The target was a rhodanese domain-containing protein from Bacillota.

Target sequence: MKHKKIVFVCTGNTCRSPMAEAALKEELRKRKIRWYSVSSAGLRAKDGAPMSENSRRALQEAGIPVSETFASRRLTPKILSEAYAVVCMTEEQARLLAPAPNVTCMYALAGRDIPDPYGQGTDVYRATLRAIAECMPSVIRGLDIKNEK

Starting minibinder sequence: DAELFARAEELMARGSASATRRNLRRLREAGVPESVFKRLLTIYHAFKLDRIARGVPDDGNDSQ

Backbone model:
Amino acid sequence: MKHKKIVFVCTGNTCRSPMAEAALKEELRKRKIRWYSVSSAGLRAKDGAPMSENSRRALQEAGIPVSETFASRRLTPKILSEAYAVVCMTEEQARLLAPAPNVTCMYALAGRDIPDPYGQGTDVYRATLRAIAECMPSVIRGLDIKNEK
Amino acid sequence: DAELFARAEELMARGSASATRRNLRRLREAGVPESVFKRLLTIYHAFKLDRIARGVPDDGNDSQ
Repeated sequence: MKHKKIVFVCTGNTCRSPMAEAALKEELRKRKIRWYSVSSAGLRAKDGAPMSENSRRALQEAGIPVSETFASRRLTPKILSEAYAVVCMTEEQARLLAPAPNVTCMYALAGRDIPDPYGQGTDVYRATLRAIAECMPSVIRGLDIKNEK
Repeated sequence: DAELFARAEELMARGSASATRRNLRRLREAGVPESVFKRLLTIYHAFKLDRIARGVPDDGNDSQ
């Protein structure tokens, strides 16, 4: 049985959605939830770019594992159609994809958009990661993520 | 079905994102087969994602 794919989406796939990917992976690991894969993509991403250094640093400081092989990727029709859920960082991003029955956003799941930290200091990235991490219980509930097949 | 898909692509090339969304909703409400609707949706998303990636607005009618 194939894993259900959860895909976080932001614009560039270097700042927000990589942190959301890492945060949910860690939350699922702590809860011993299997049968889901977590990844990320960007609406305007170039393929193959590294995670933002500020995002990597924020994750390290929070004790969240950082993938050594992370590379950005563009959201494709295949990724979108195959996902169990696509979670956009903002409501506006989700609207760009409508109609799409498997697309939602952090606002719909957890009541808050995740603003773009790009071009800002490390404190903003830390706050952004904290906001993302605080949303993860709501994401798990809203996507009906279960500790079963 | 080939004619339906050609019409969908033609509509997307001419129309706004909002008009295309309304037409997709109407087709679903009219009871087209789920497999047909999913193929139309895939065509729509291929078009939409390409325009988003290139920074092209949905259409000129919505930008004022």

All structures and outcomes described here were predicted by computation, and none was tested in the laboratory.

## Design 1: H45S

H45S was a probable impairment to predicted binding. His45, in binder helix 3, had rested against target Leu80 and Ala100 and hydrogen-bonded to the backbone of Leu97 and Pro99. With serine, no reliable bound structure emerged. Serine was probably too short to reach that backbone, and it lacked a ring to cover the nonpolar surface. The starting design remained the template for further mutations.

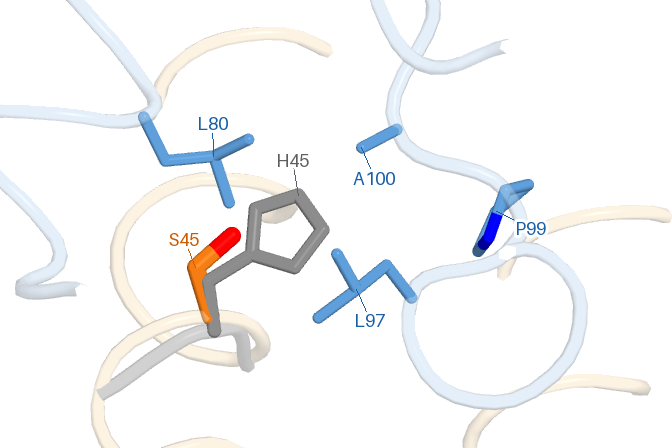
H45S, with the old side chain in gray, the new one in orange, and target Leu80, Leu97, Pro99 and Ala100 in blue. Only one of the repeated predictions is pictured each time, with dashes for its possible hydrogen bonds; only those that persist from model to model count as bonds in the text.

## Design 2: A46E and I52T

Here A46E and I52T were examined, and predicted binding was greatly diminished. In binder helix 3, Ala46 had grazed target Pro77, while Ile52 had packed against target Leu43 and Leu96 and made a backbone hydrogen bond to Arg44. The mutant could not be placed with confidence. A charge beside the proline or a smaller, more polar group beside the leucines could have been responsible. Neither mutation was kept.

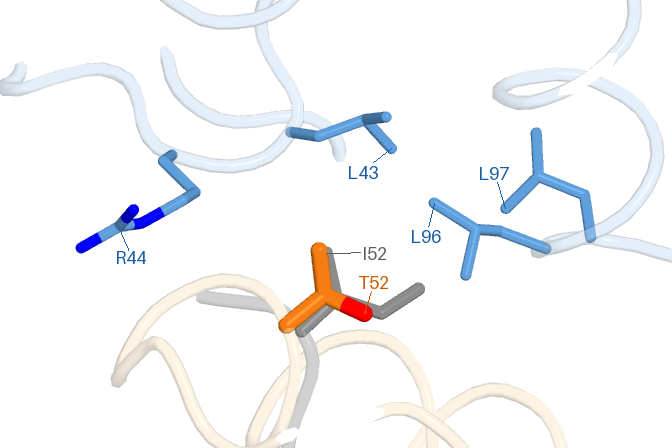
I52T beside target Leu43, Arg44, Leu96 and Leu97.

## Design 3: L49F

When L49F was made, the binder was predicted to bind far worse. Leu49, in binder helix 3, had nestled among target Leu75, Thr76, Pro77 and Leu97. Phenylalanine was also hydrophobic, yet gave no dependable binding mode, suggesting that this site selected for size and shape. Leucine was retained.

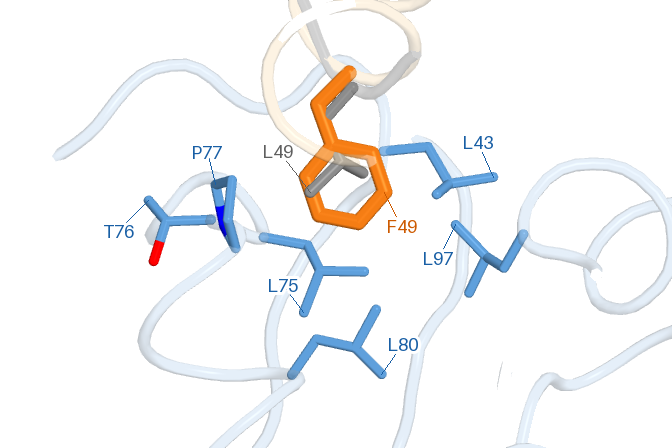
L49F among target Leu75, Thr76, Pro77, Leu80 and Leu97.

## Design 4: A8L and N23Y

Together, A8L and N23Y seemed to help predicted binding. Neither position 8 in binder helix 1 nor position 23 in helix 2 touched the target consistently, before or after, so their contacts did not explain the gain. The larger side chains may have improved the binder's own packing, but their effects were not separated. This design became the template.

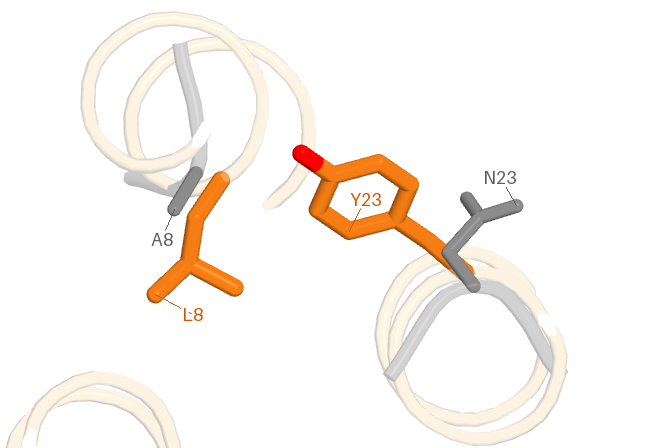
A8L and N23Y in the binder, with no target residue near enough to be drawn.

## Design 5: L24N

With L24N, affinity was expected to decrease sharply. In the template, Leu24 of binder helix 2 lay against target Pro99, whereas the mutant had no convincing placement. A proline ring offers a nonpolar face, which the polar amide of asparagine probably covered poorly. The template stood.

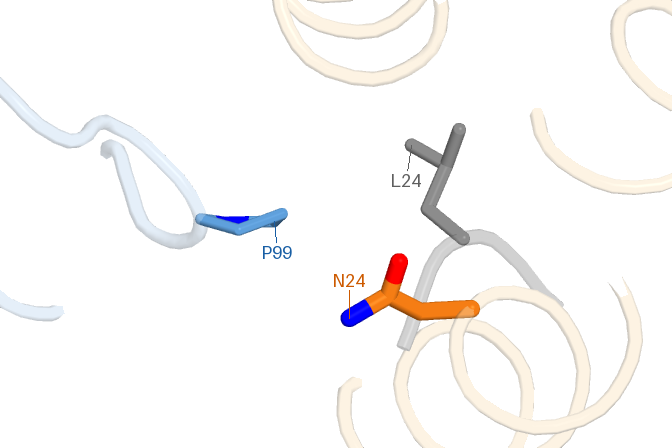
L24N near target Pro99, with the mutant overlaid on the template's pose.

## Design 6: L41Q and H45D

The computed outcome for L41Q with H45D, relative to the template, was a large loss. In binder helix 3, Gln41 hydrogen-bonded to the backbone of target Pro99, where leucine had packed against that residue. Binder Asp45 still touched target Leu80, but lost the histidine's contact with Ala100 and its hydrogen bonds to the Leu97 and Pro99 backbone.

Elsewhere, binder Leu24 left target Pro99, while binder Lys48 gained packing and a hydrogen bond at target Leu97. The new contacts apparently did not repay the cost of putting an amide and a charge on a largely nonpolar surface. Both mutations were discarded.

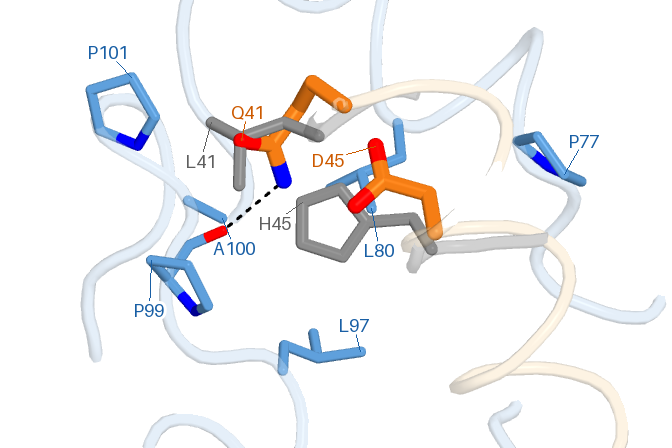
H45D and L41Q with target Pro77, Leu80, Leu97, Pro99, Ala100 and Pro101.

## Design 7: E9D

E9D was a probable wash for predicted binding. The mutation shortened a side chain in binder helix 1 but preserved its charge, and neither residue made lasting contact with the target. The template kept Glu9.

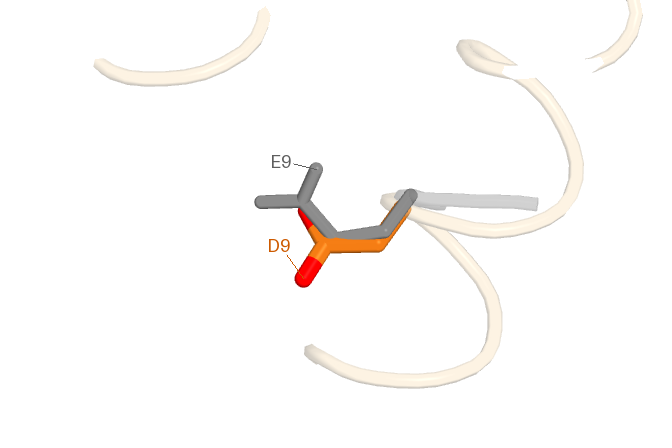
E9D in the binder, with no target residue near enough to be drawn.

## Design 8: R25Q and L41Y

When R25Q and L41Y were examined, modelled binding was greatly diminished. Position 25, in binder helix 2, had no stable target contact in either form. In helix 3, Tyr41 lay against target Pro101 instead of Pro99, and binder Leu24 also lost Pro99. The bulky ring may have disrupted packing around that proline, although an indirect effect of R25Q could not be excluded. Neither mutation was adopted.

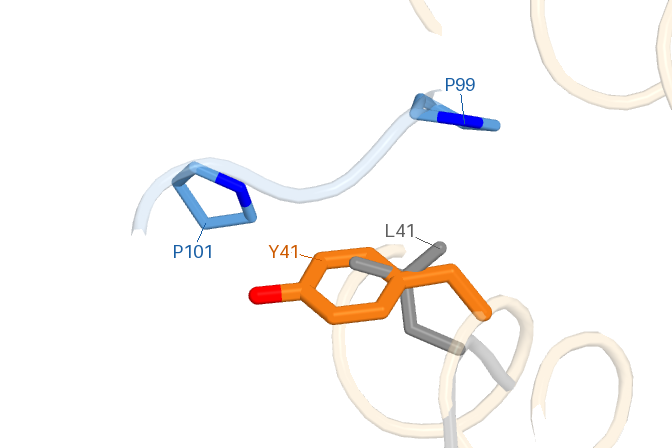
L41Y beside target Pro99 and Pro101.

## Design 9: Y44K

Once Y44K was made, the binder was expected to bind much worse. Tyr44, in binder helix 3, had leaned on target Pro99, and the lysine mutant yielded no trustworthy complex. Aromatic rings pair well with proline, and a flexible, charged chain was probably a poor substitute. Tyrosine stayed.

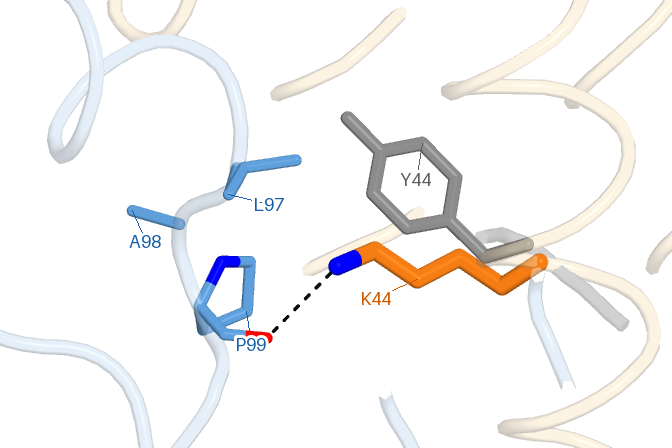
Y44K beside target Leu97, Ala98 and Pro99.

## Design 10: L49A

L49A seemed to hurt predicted binding severely. Binder Leu49 had contacted target Leu75, Thr76, Pro77 and Leu97, and with alanine the binder's position became uncertain. A methyl group presumably underfilled the space that phenylalanine had crowded. The template kept its leucine.

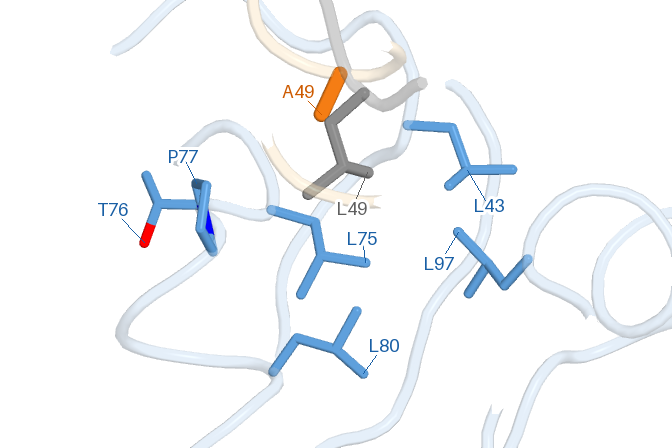
L49A overlaid on the template's pose, among target Leu75, Thr76, Pro77 and Leu97.

## Design 11: K48P and I52Q

With K48P and I52Q, affinity was predicted to fall steeply. In binder helix 3, Lys48 had only brushed target Leu96, while Ile52 had covered target Leu43 and Leu96. No reliable complex was obtained. Proline, lacking a backbone amide hydrogen, may have distorted the helix, and glutamine may have been too polar for the leucines. Both were dropped.

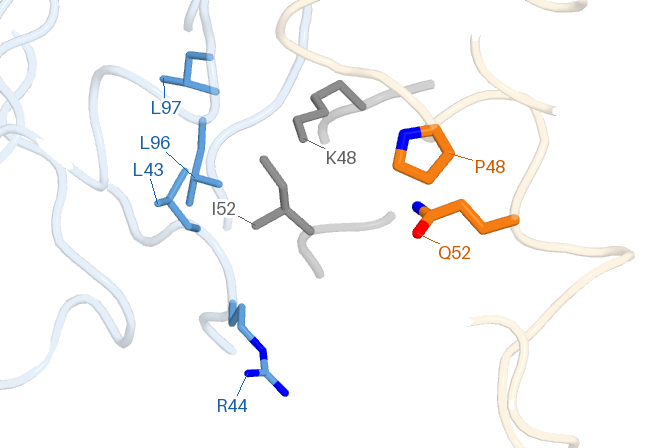
I52Q and K48P overlaid on the template's pose, near target Leu43, Arg44, Leu96 and Leu97.

## Design 12: K48V

For K48V, the predicted outcome against the template was a gain. Binder Lys48 had skimmed target Leu96, and valine lightly touched both Leu96 and Leu97. A compact, uncharged group may have suited these leucines, but such faint contact explained little.

The surrounding interface also shifted. Binder Arg28 gained target Pro101, and binder Leu41 gained target Ala100. Binder His45 lost target Ala100 and its hydrogen bond to Pro99, while binder Arg21 left target Pro99 and approached the like-charged Arg95. The benefit may have come from this rearrangement as a whole. K48V joined the template.

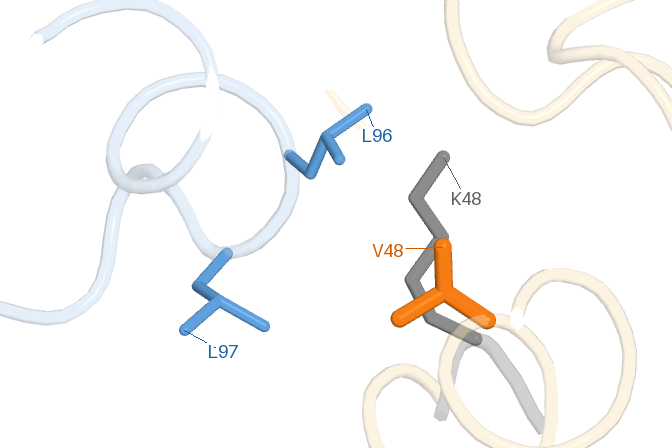
K48V beside target Leu96 and Leu97.

## Design 13: K38R and H45R

K38R with H45R was a probable major impairment to computed binding. Position 38, in binder helix 3, had no persistent target contact with either residue. Binder Arg45 retained target Leu80, but gave up the histidine's packing against Pro77 and Leu97 and its hydrogen bond to the Leu97 backbone.

Binder Arg21 and Tyr44 gained contacts around target Pro99, while binder Arg28 and Leu41 lost theirs with target Pro101 and Ala100. Like serine and aspartate, arginine apparently could not reproduce the fit of the histidine ring, though it was not tested alone. The template was unchanged.

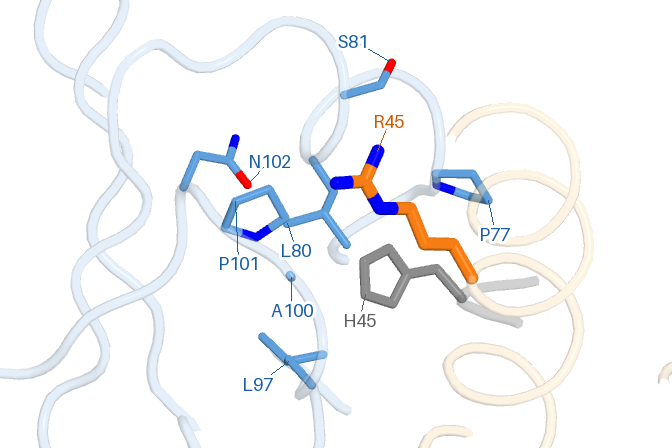
H45R among target Pro77, Leu80, Ser81, Leu97 and Ala100.

## Design 14: L41I and I43R

Here L41I and I43R, both in binder helix 3, were examined, and predicted binding was enhanced. Leu41 had touched target Ala100, whereas Ile41 reached both Pro99 and Ala100. Binder position 43 made no regular target contact before or after.

Binder Lys38 now packed against target Ser81 and hydrogen-bonded to its backbone. Target Arg95 lost both its like-charge encounter with binder Arg21 and a salt bridge with binder Asp58. Isoleucine's branching may have fitted the target loop better, but the credit could not be divided. Both mutations entered the template.

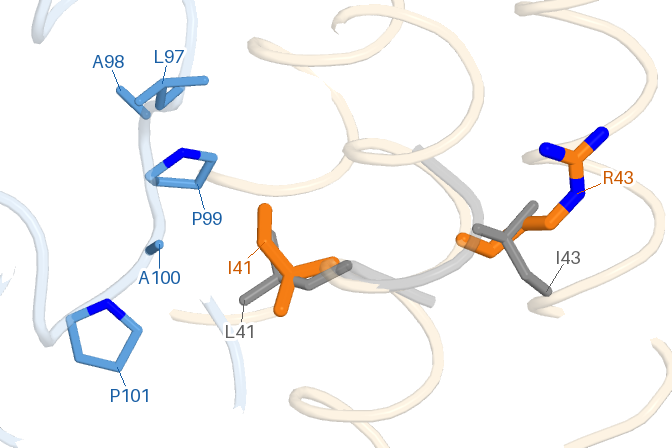
L41I and I43R with target Leu97, Ala98, Pro99, Ala100 and Pro101.

## Design 15: L24E and A53Y

When L24E and A53Y were made, the binder was predicted to bind far worse. Binder Leu24 had covered target Pro99, and Ala53 in binder helix 3 had sat against target Arg74. The mutant found no well-defined position. Glutamate, like asparagine earlier, probably suited the proline poorly, and tyrosine may have been too large. Neither was carried forward.

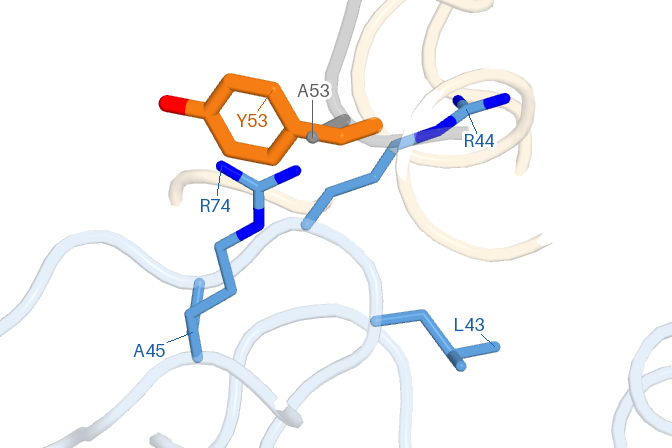
A53Y near target Leu43, Arg44, Ala45 and Arg74.

## Design 16: R21W

R21W seemed to hurt modelled binding greatly. Arg21, in binder helix 2, had hydrogen-bonded to the backbone of target Arg95 and touched Ala98. Tryptophan lay against target Ala98 and Pro99 without that bond. Binder Tyr44 also lost its hydrogen bond to the target Leu96 backbone, and binder His45 lost target Pro77. The large ring may therefore have unsettled neighboring contacts. Arginine was retained.

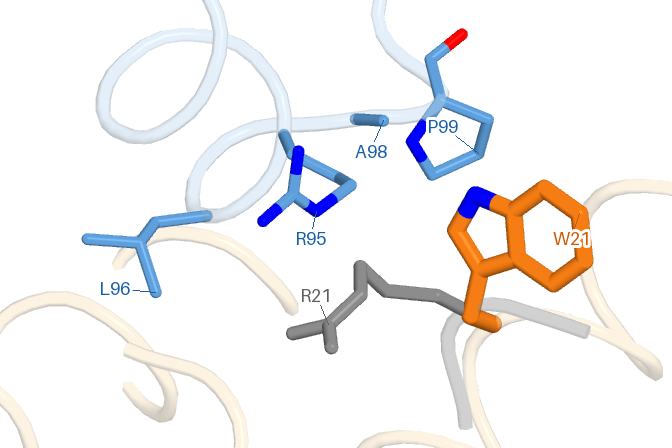
R21W beside target Arg95, Leu96, Ala98 and Pro99.

## Design 17: R28K and I52T

With R28K and I52T, affinity was expected to stay about the same. Lys28, in binder helix 2, preserved the arginine's hydrogen bond to the target Pro99 backbone but lost Pro101. Binder Thr52 kept the isoleucine's packing against target Leu43, Arg44 and Leu96, and its backbone hydrogen bond to Arg44, perhaps because both residues branch at the beta carbon. This tolerance pointed to A46E as the likelier cause of the loss in design 2, although the templates differed. Neither mutation was adopted.

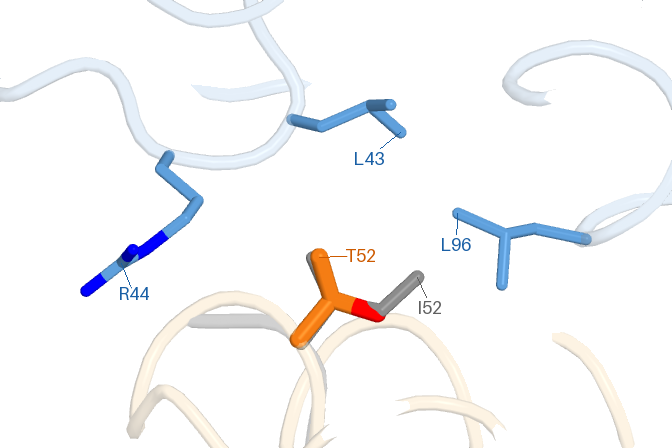
I52T beside target Leu43, Arg44 and Leu96.

## Design 18: L49W

L49W was a probable severe impairment to predicted binding. Binder Leu49 had fitted against target Leu75, Thr76 and Pro77, and tryptophan left no credible bound arrangement. Together with phenylalanine and alanine, it suggested a site with little tolerance for a change in size. Leucine again stayed.

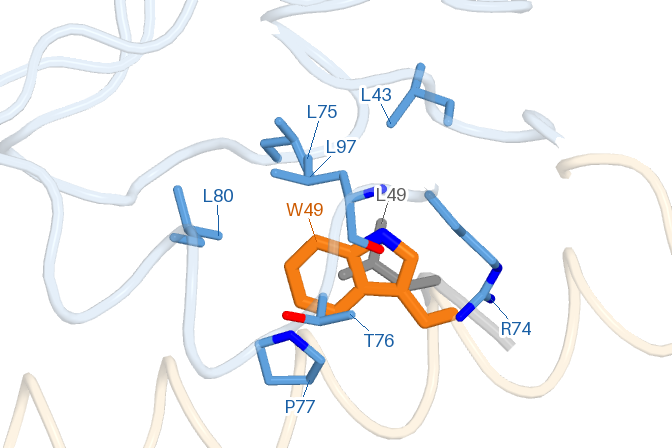
L49W among target Arg74, Leu75, Thr76, Pro77 and Leu97.

## Design 19: R28E and V48L

The computed outcome for R28E with V48L, compared with the template, was a large loss. Binder Glu28 lost both the hydrogen bond to the target Pro99 backbone and the contact with Pro101. Binder Leu48 packed against target Leu97, which valine had only grazed.

Binder Tyr44 and His45 gained contacts around target Pro99, but binder Lys38 lost target Ser81 and binder Ile41 lost target Ala100. Unlike arginine or lysine, glutamate cannot donate a hydrogen bond to a backbone carbonyl. This may explain the loss, though the larger leucine could also have shifted the helix. The template stood.

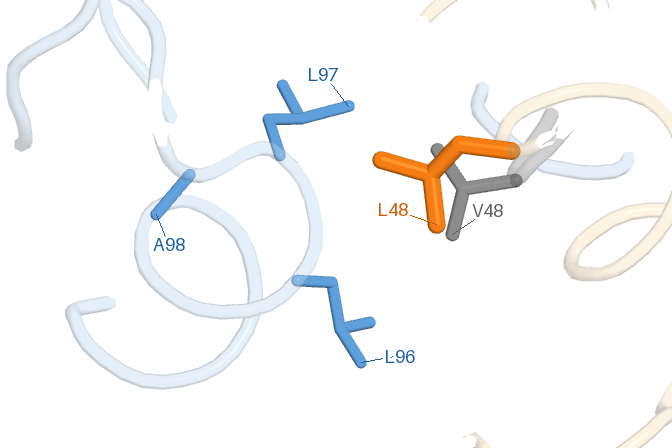
V48L beside target Leu96, Leu97 and Ala98.

## The resulting binder

Design 14 was the best overall. It carried A8L, N23Y, L41I, I43R and K48V, had a confidently modelled interface, and was predicted to bind far better than the starting design.

Final sequence: DAELFARLEELMARGSASATRRYLRRLREAGVPESVFKRLITRYHAFVLDRIARGVPDDGNDSQ

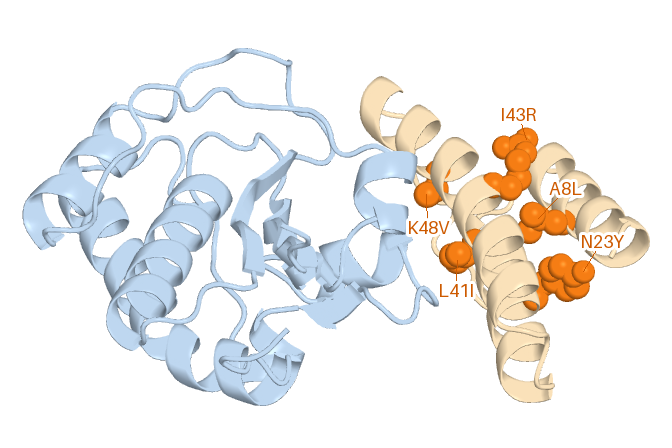
The final complex, with the target in pale blue, the binder in pale orange, and side chains that differ from the start as orange spheres.

The predictions favored closely fitted nonpolar side chains against the target's leucines and prolines, supported by hydrogen bonds to its backbone. Binder helix 3 carried most of the interface. It did best with leucine at 49, histidine at 45 for both packing and hydrogen bonding, tyrosine at 44 and valine at 48. Paired mutations suggested, less firmly, an aliphatic residue at 41, isoleucine or threonine at 52, and small residues at 46 and 53. In helix 2, the predictions favored leucine at 24, arginine at 21, and arginine or lysine at 28.

They disfavored enlarging or shrinking binder Leu49, replacing His45, and placing polar groups at 24, lysine at 44 or tryptophan at 21. On the evidence of paired mutations alone, they also argued against glutamate at 28 or 46 and proline within helix 3.